# A nanobody against gamma-glutamylcyclotransferase, edit by edit

We began with a nanobody that sat against a patch of strands and loops on a gamma-glutamylcyclotransferase from Neoptera, using all three CDRs and part of its framework. Every structure and binding outcome here was computed, and none was checked by experiment.

The target: MVHHFSCLSRWSFALICANVALHHVYAGGILESQVMKDTMSGKFLYFAYGSNLLAQRILINNPSAVRAGTAKLNDYRLDFVGHSKLWNGAPSTIVPLPGKHVWGALWMLDDADKENLDRQEGVHTNTYFPLEVQVTSNDGKVMTARTYRQTAEIEELVDLSKLPNERCPSATYLNTILKGAKESSLPDEYQELLRAIRHNGYVVTGEIAERLNLEM

The starting design: AVQLQASGGGFVQPGGSLRLSCAASGFLGNVYFMGWFRQAPGKEREFVSAISWRGSSTYYADSVKGRFTISRDNSKNTVYLQMNSLRAEDTATYYCAALVTLPDRGGPITYYWGQGTQVTVSS

Numbering runs sequentially along each chain, with no antibody scheme applied. Much of the binder gathered around the target's P96, L97, P98 and G99. From CDR1, Y32 lay against target P96 and hydrogen-bonded to target R149, while F33 covered target L97 and P98. Framework F47 met target P98 and G99, and Y59 in CDR2 met target L97 and L157. From CDR3, L99 rested on target P98, R105 on target F129, and I109 on target D75, Y76 and P96. Binder Y111 leaned on target D75 and hydrogen-bonded to it.

Each design was made from the best one so far, the incumbent, and compared with it.

## R to N at position 105

Carrying R to N at position 105, the binder was predicted to be far weaker than the incumbent. This CDR3 arginine had lain against target F129, and with asparagine the binder could not be placed reliably. A short polar amide may have been a poor neighbour for that aromatic ring. The starting design stayed.

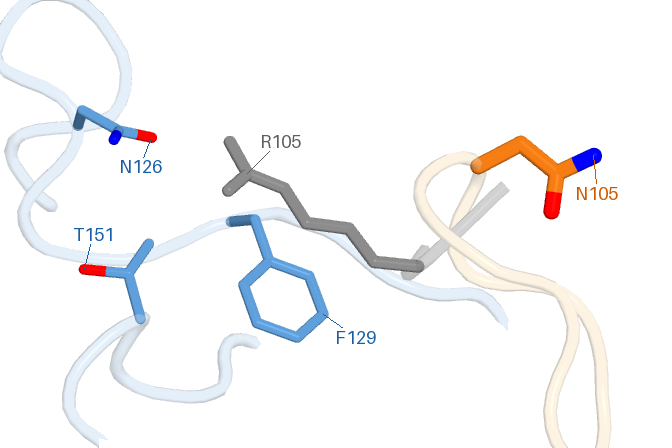
R to N at position 105, laid onto the earlier pose, with the old side chain gray, the new one orange, and target N126, F129 and T151 blue. Throughout, dashed lines are the polar contacts of just the one model drawn; the text goes by what most predictions agree on, which may be fewer bonds.

## S to R at position 52

Of the two, the incumbent and the design with S to R at position 52, the better predicted binder was the new design. Serine had made no consistent contact from this CDR2 site, whereas arginine just reached target I154 and E155. The contact was light, but a positive charge near that glutamate plausibly helped. This became the incumbent.

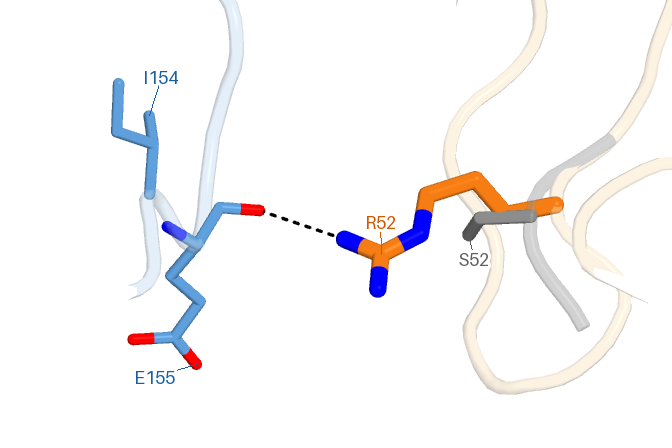
S to R at position 52, with target I154 and E155.

## I to M at position 109

I to M at position 109 versus the incumbent: the predicted advantage went to the incumbent. Isoleucine had nestled against target D75 and Y76, and methionine left the binder's placement uncertain. Both are hydrophobic, so this CDR3 site probably depended on shape as well. Isoleucine stayed.

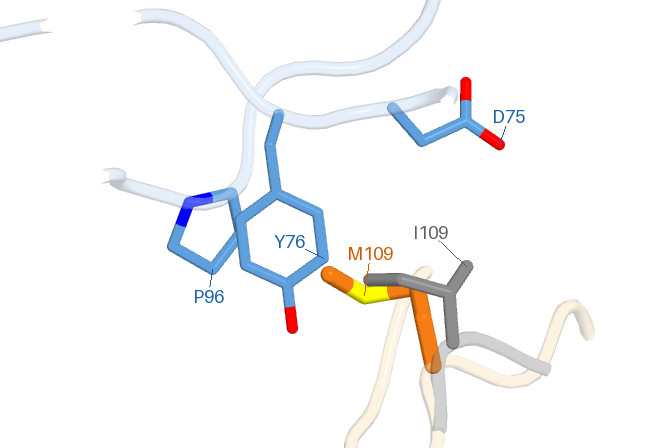
I to M at position 109, with target D75, Y76 and P96.

## F to L at position 33

With F to L at position 33, modelled binding trailed that of the incumbent. The CDR1 ring had spanned target P96, L97 and P98; leucine let go of P96, and the binder shifted. Binder F37 now met target P98, while binder S56 and S57 hydrogen-bonded to target E156 and the backbone of target L157, respectively. But binder I109 and Y111 both lost target D75, hydrogen bond included. The gains apparently did not repay the losses, and phenylalanine stayed.

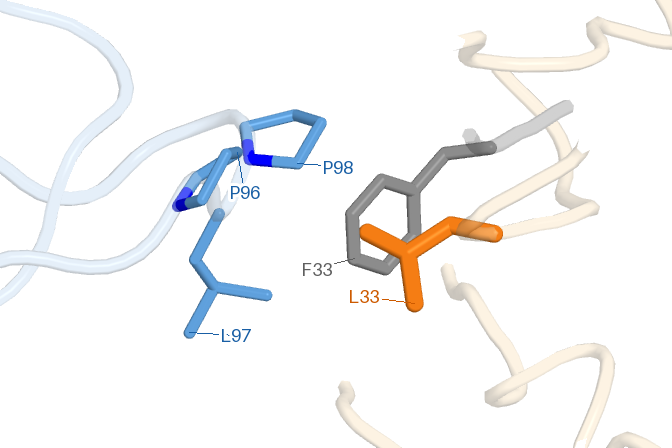
F to L at position 33, with target P96, L97 and P98.

## R to V at position 52

The computed verdict on R to V at position 52 was reduced binding. Arginine had brushed target I154 and E155, and valine gave no dependable model of the complex. Like the original serine, valine is short and uncharged, which suggested that reach, charge or both mattered here. Arginine was kept.

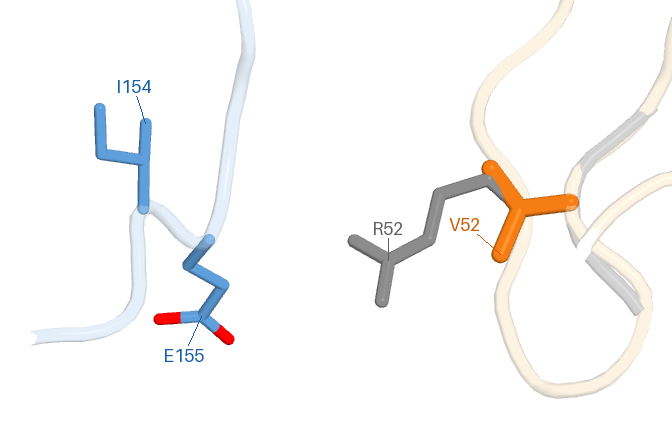
R to V at position 52, laid onto the earlier pose, with target I154 and E155.

## R to L at position 105

Carrying R to L at position 105, the design was expected to bind about as well as the incumbent. The binder shifted, and leucine found no regular partner to replace arginine's contact with target F129. That contact therefore seemed dispensable, at least in the new orientation. The incumbent remained.

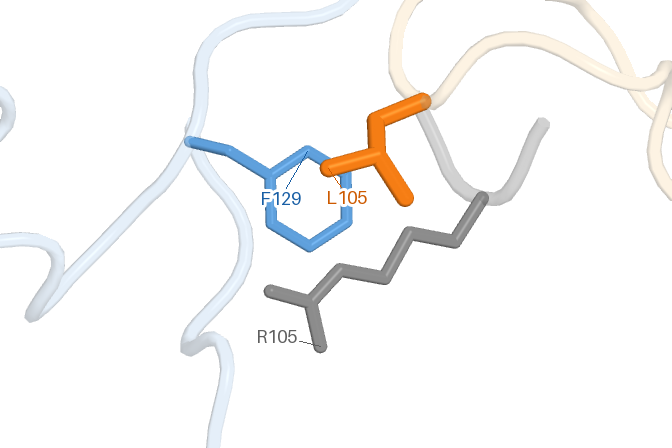
R to L at position 105, with the old binder laid onto the new pose and target F129 drawn.

## R to G at position 105

Between the incumbent and the design with R to G at position 105, the prediction favored the incumbent, so arginine stayed. Glycine only grazed target F129 and R149, where arginine had rested on the F129 ring. Perhaps a sizeable side chain with a hydrocarbon stretch, as in arginine or leucine, supported the loop. The contacts alone did not explain why leucine was tolerated while glycine and, on the starting design, asparagine were not.

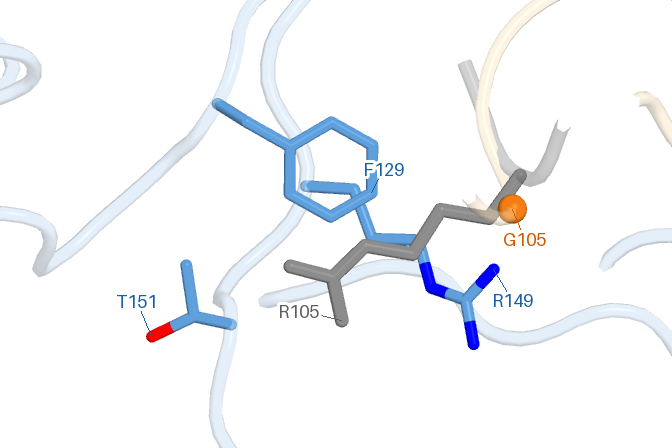
R to G at position 105, with target F129, R149 and T151.

## G to F at position 107

G to F at position 107 versus the incumbent came out as roughly a tie in predicted binding. This CDR3 glycine had skimmed target Y76 and E132. With phenylalanine the binder moved, and the ring made no lasting contact, so the added hydrophobic surface apparently went unused. The edit was not carried forward.

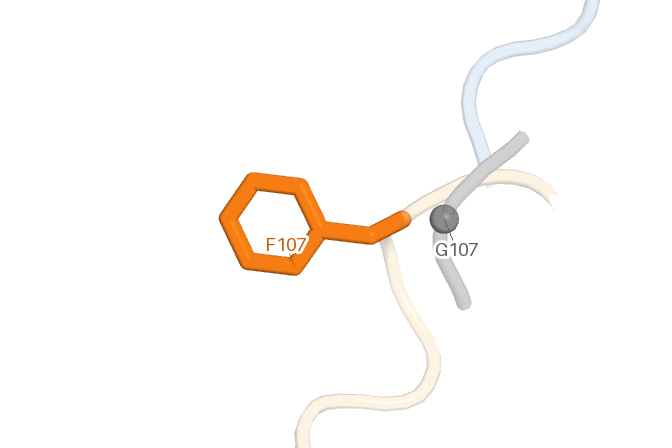
G to F at position 107, with no target residue close enough to be drawn.

## I to P at position 109

With I to P at position 109, predicted binding fell far behind that of the incumbent. Isoleucine's fit against target D75 and Y76 gave way to an uncertain complex. Proline has less reach, restricts the backbone and lacks an amide hydrogen, so it may have disturbed CDR3 more than methionine did. Isoleucine was retained.

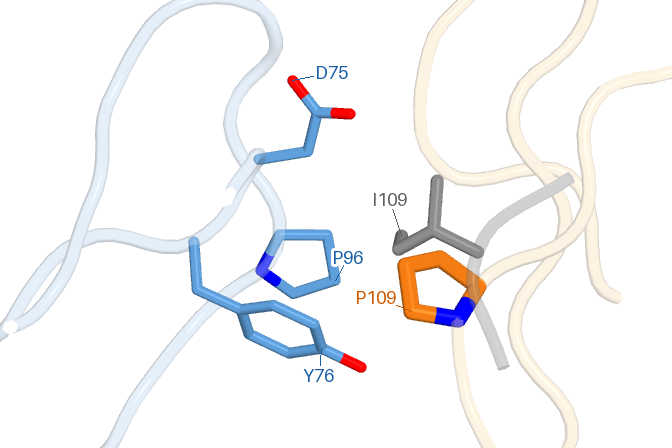
I to P at position 109, with target D75, Y76 and P96.

## Y to D at position 111

The verdict on Y to D at position 111 was greatly reduced binding in the prediction. This CDR3 tyrosine had offered target D75 both a broad surface and a hydrogen bond. Aspartate yielded no trustworthy placement, plausibly because it removed the ring and brought one negative charge toward another. Tyrosine stayed.

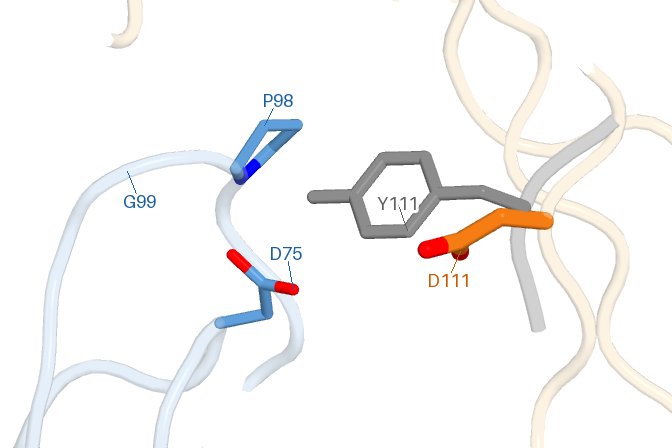
Y to D at position 111, laid onto the earlier pose, with target D75, P98 and G99.

## L to D at position 99

Carrying L to D at position 99, the binder was modelled as far weaker than the incumbent. Leucine, near the start of CDR3, had pressed against target P98, and with aspartate no convincing arrangement emerged. Burying a carboxylate costs it its water, and a proline ring probably offered nothing in return. The edit was dropped.

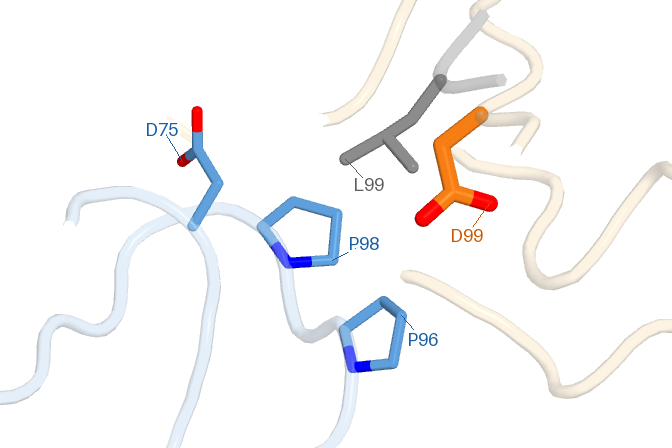
L to D at position 99, with target D75, P96 and P98.

## F to I at position 33

Of the incumbent and the design with F to I at position 33, the incumbent was by far the better predicted binder. Phenylalanine had covered target P96, L97 and P98, while isoleucine left the orientation in doubt. Taken with leucine, this suggested a need for a flat aromatic face, which stacks well against proline. Isoleucine's branch beside the backbone may have fitted especially badly. Phenylalanine remained.

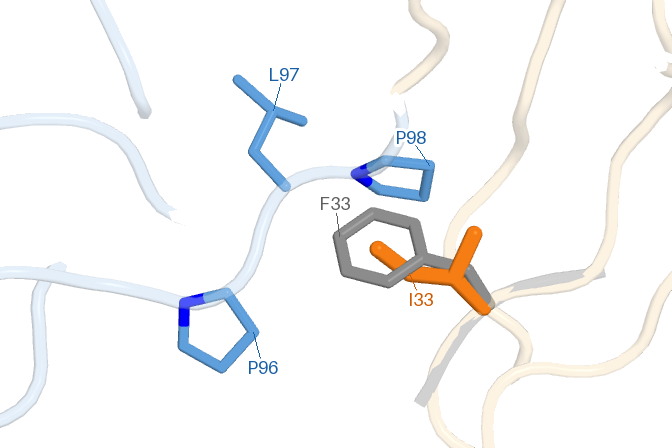
F to I at position 33, laid onto the earlier pose, with target P96, L97 and P98.

## Y to L at position 32

With Y to L at position 32, predicted binding far surpassed that of the incumbent. Although this CDR1 tyrosine had been well engaged in the starting design, in the incumbent it merely brushed target R149. Leucine settled against target P96. A smaller nonpolar side chain probably fitted that proline more comfortably, and this design became the incumbent.

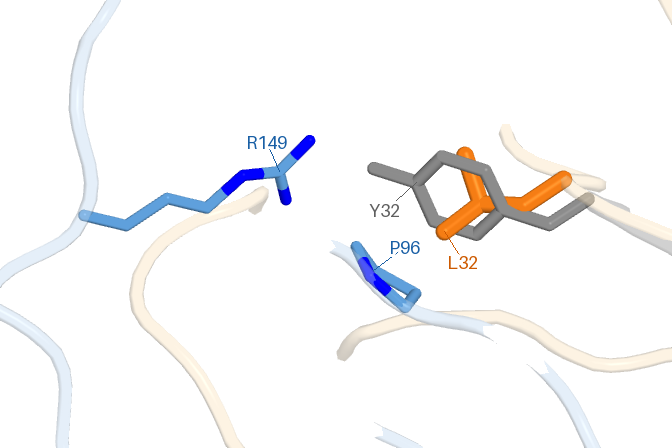
Y to L at position 32, with target P96 and R149.

## L to E at position 99

L to E at position 99 versus the incumbent: a large predicted advantage to the incumbent. Leucine had still been resting on target P98, and with glutamate the binder could not be positioned with any certainty. A longer acid fared much as aspartate had, so charge at a nonpolar contact was the likely problem. Leucine stayed.

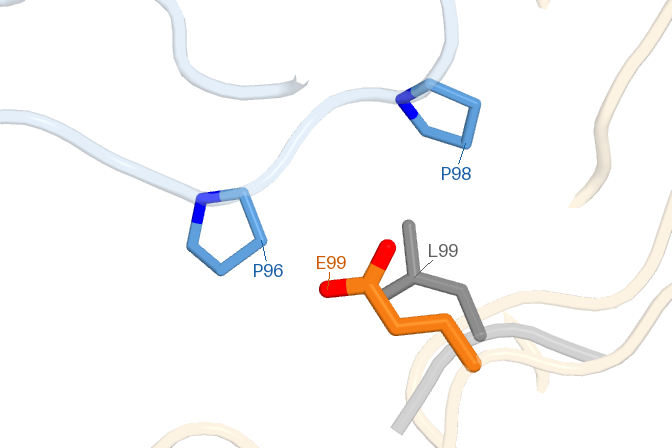
L to E at position 99, laid onto the earlier pose, with target P96 and P98.

## G to K at position 106

The computed verdict on G to K at position 106 was improved binding. This CDR3 glycine had shared a backbone-to-backbone hydrogen bond with target E132. Lysine instead hydrogen-bonded to target N126 and lay along target F129, roles that suit a hydrocarbon chain ending in an amine. Meanwhile binder R105 gave up target F129, and binder I109 regained target P96. The exchange was apparently favorable as a whole, and the edit was kept.

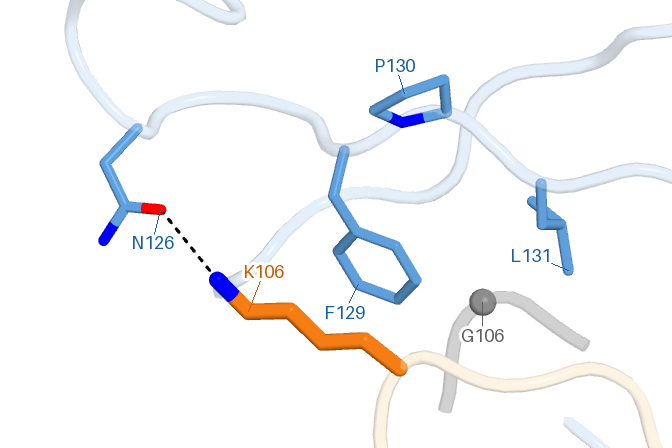
G to K at position 106, with target N126, F129, P130 and L131.

## The edits together, and what this target wanted

The best design carried S to R at position 52, Y to L at position 32 and G to K at position 106. It was predicted to bind far better than the start, and its interface was modelled with confidence.

Its sequence: AVQLQASGGGFVQPGGSLRLSCAASGFLGNVLFMGWFRQAPGKEREFVSAIRWRGSSTYYADSVKGRFTISRDNSKNTVYLQMNSLRAEDTATYYCAALVTLPDRKGPITYYWGQGTQVTVSS

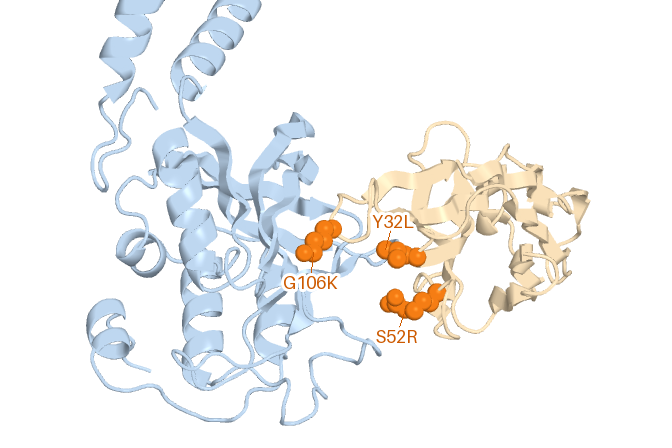
The whole final complex, with the target pale blue, the binder pale orange, and the side chains that differ from the start as orange spheres.

So what did the predictions favor? Above all, they favored a closely fitted nonpolar cover over target P96 to G99. On the binder, that meant leucine at 32, an aromatic ring at 33 and leucine at 99. Binder F47, A50 and Y59 completed the cover, though they were never varied.

Beside it, around target D75 and Y76, they favored a branched hydrophobe, isoleucine, at binder position 109 and a hydrogen-bonding tyrosine at 111. Farther out they favored long, positively charged side chains: lysine at binder 106 for target N126 and F129, and arginine at binder 52, although its light contact near target E155 was not among the final interface's main ones.

The things to avoid in the binder were acids at 99 or 111, leucine or isoleucine at 33, methionine or proline at 109, short side chains at 52, and asparagine or glycine at 105. Leucine at 105 and phenylalanine at 107 brought no predicted gain, so hydrophobic side chains seemed to help only where their shape fitted a nearby piece of the target.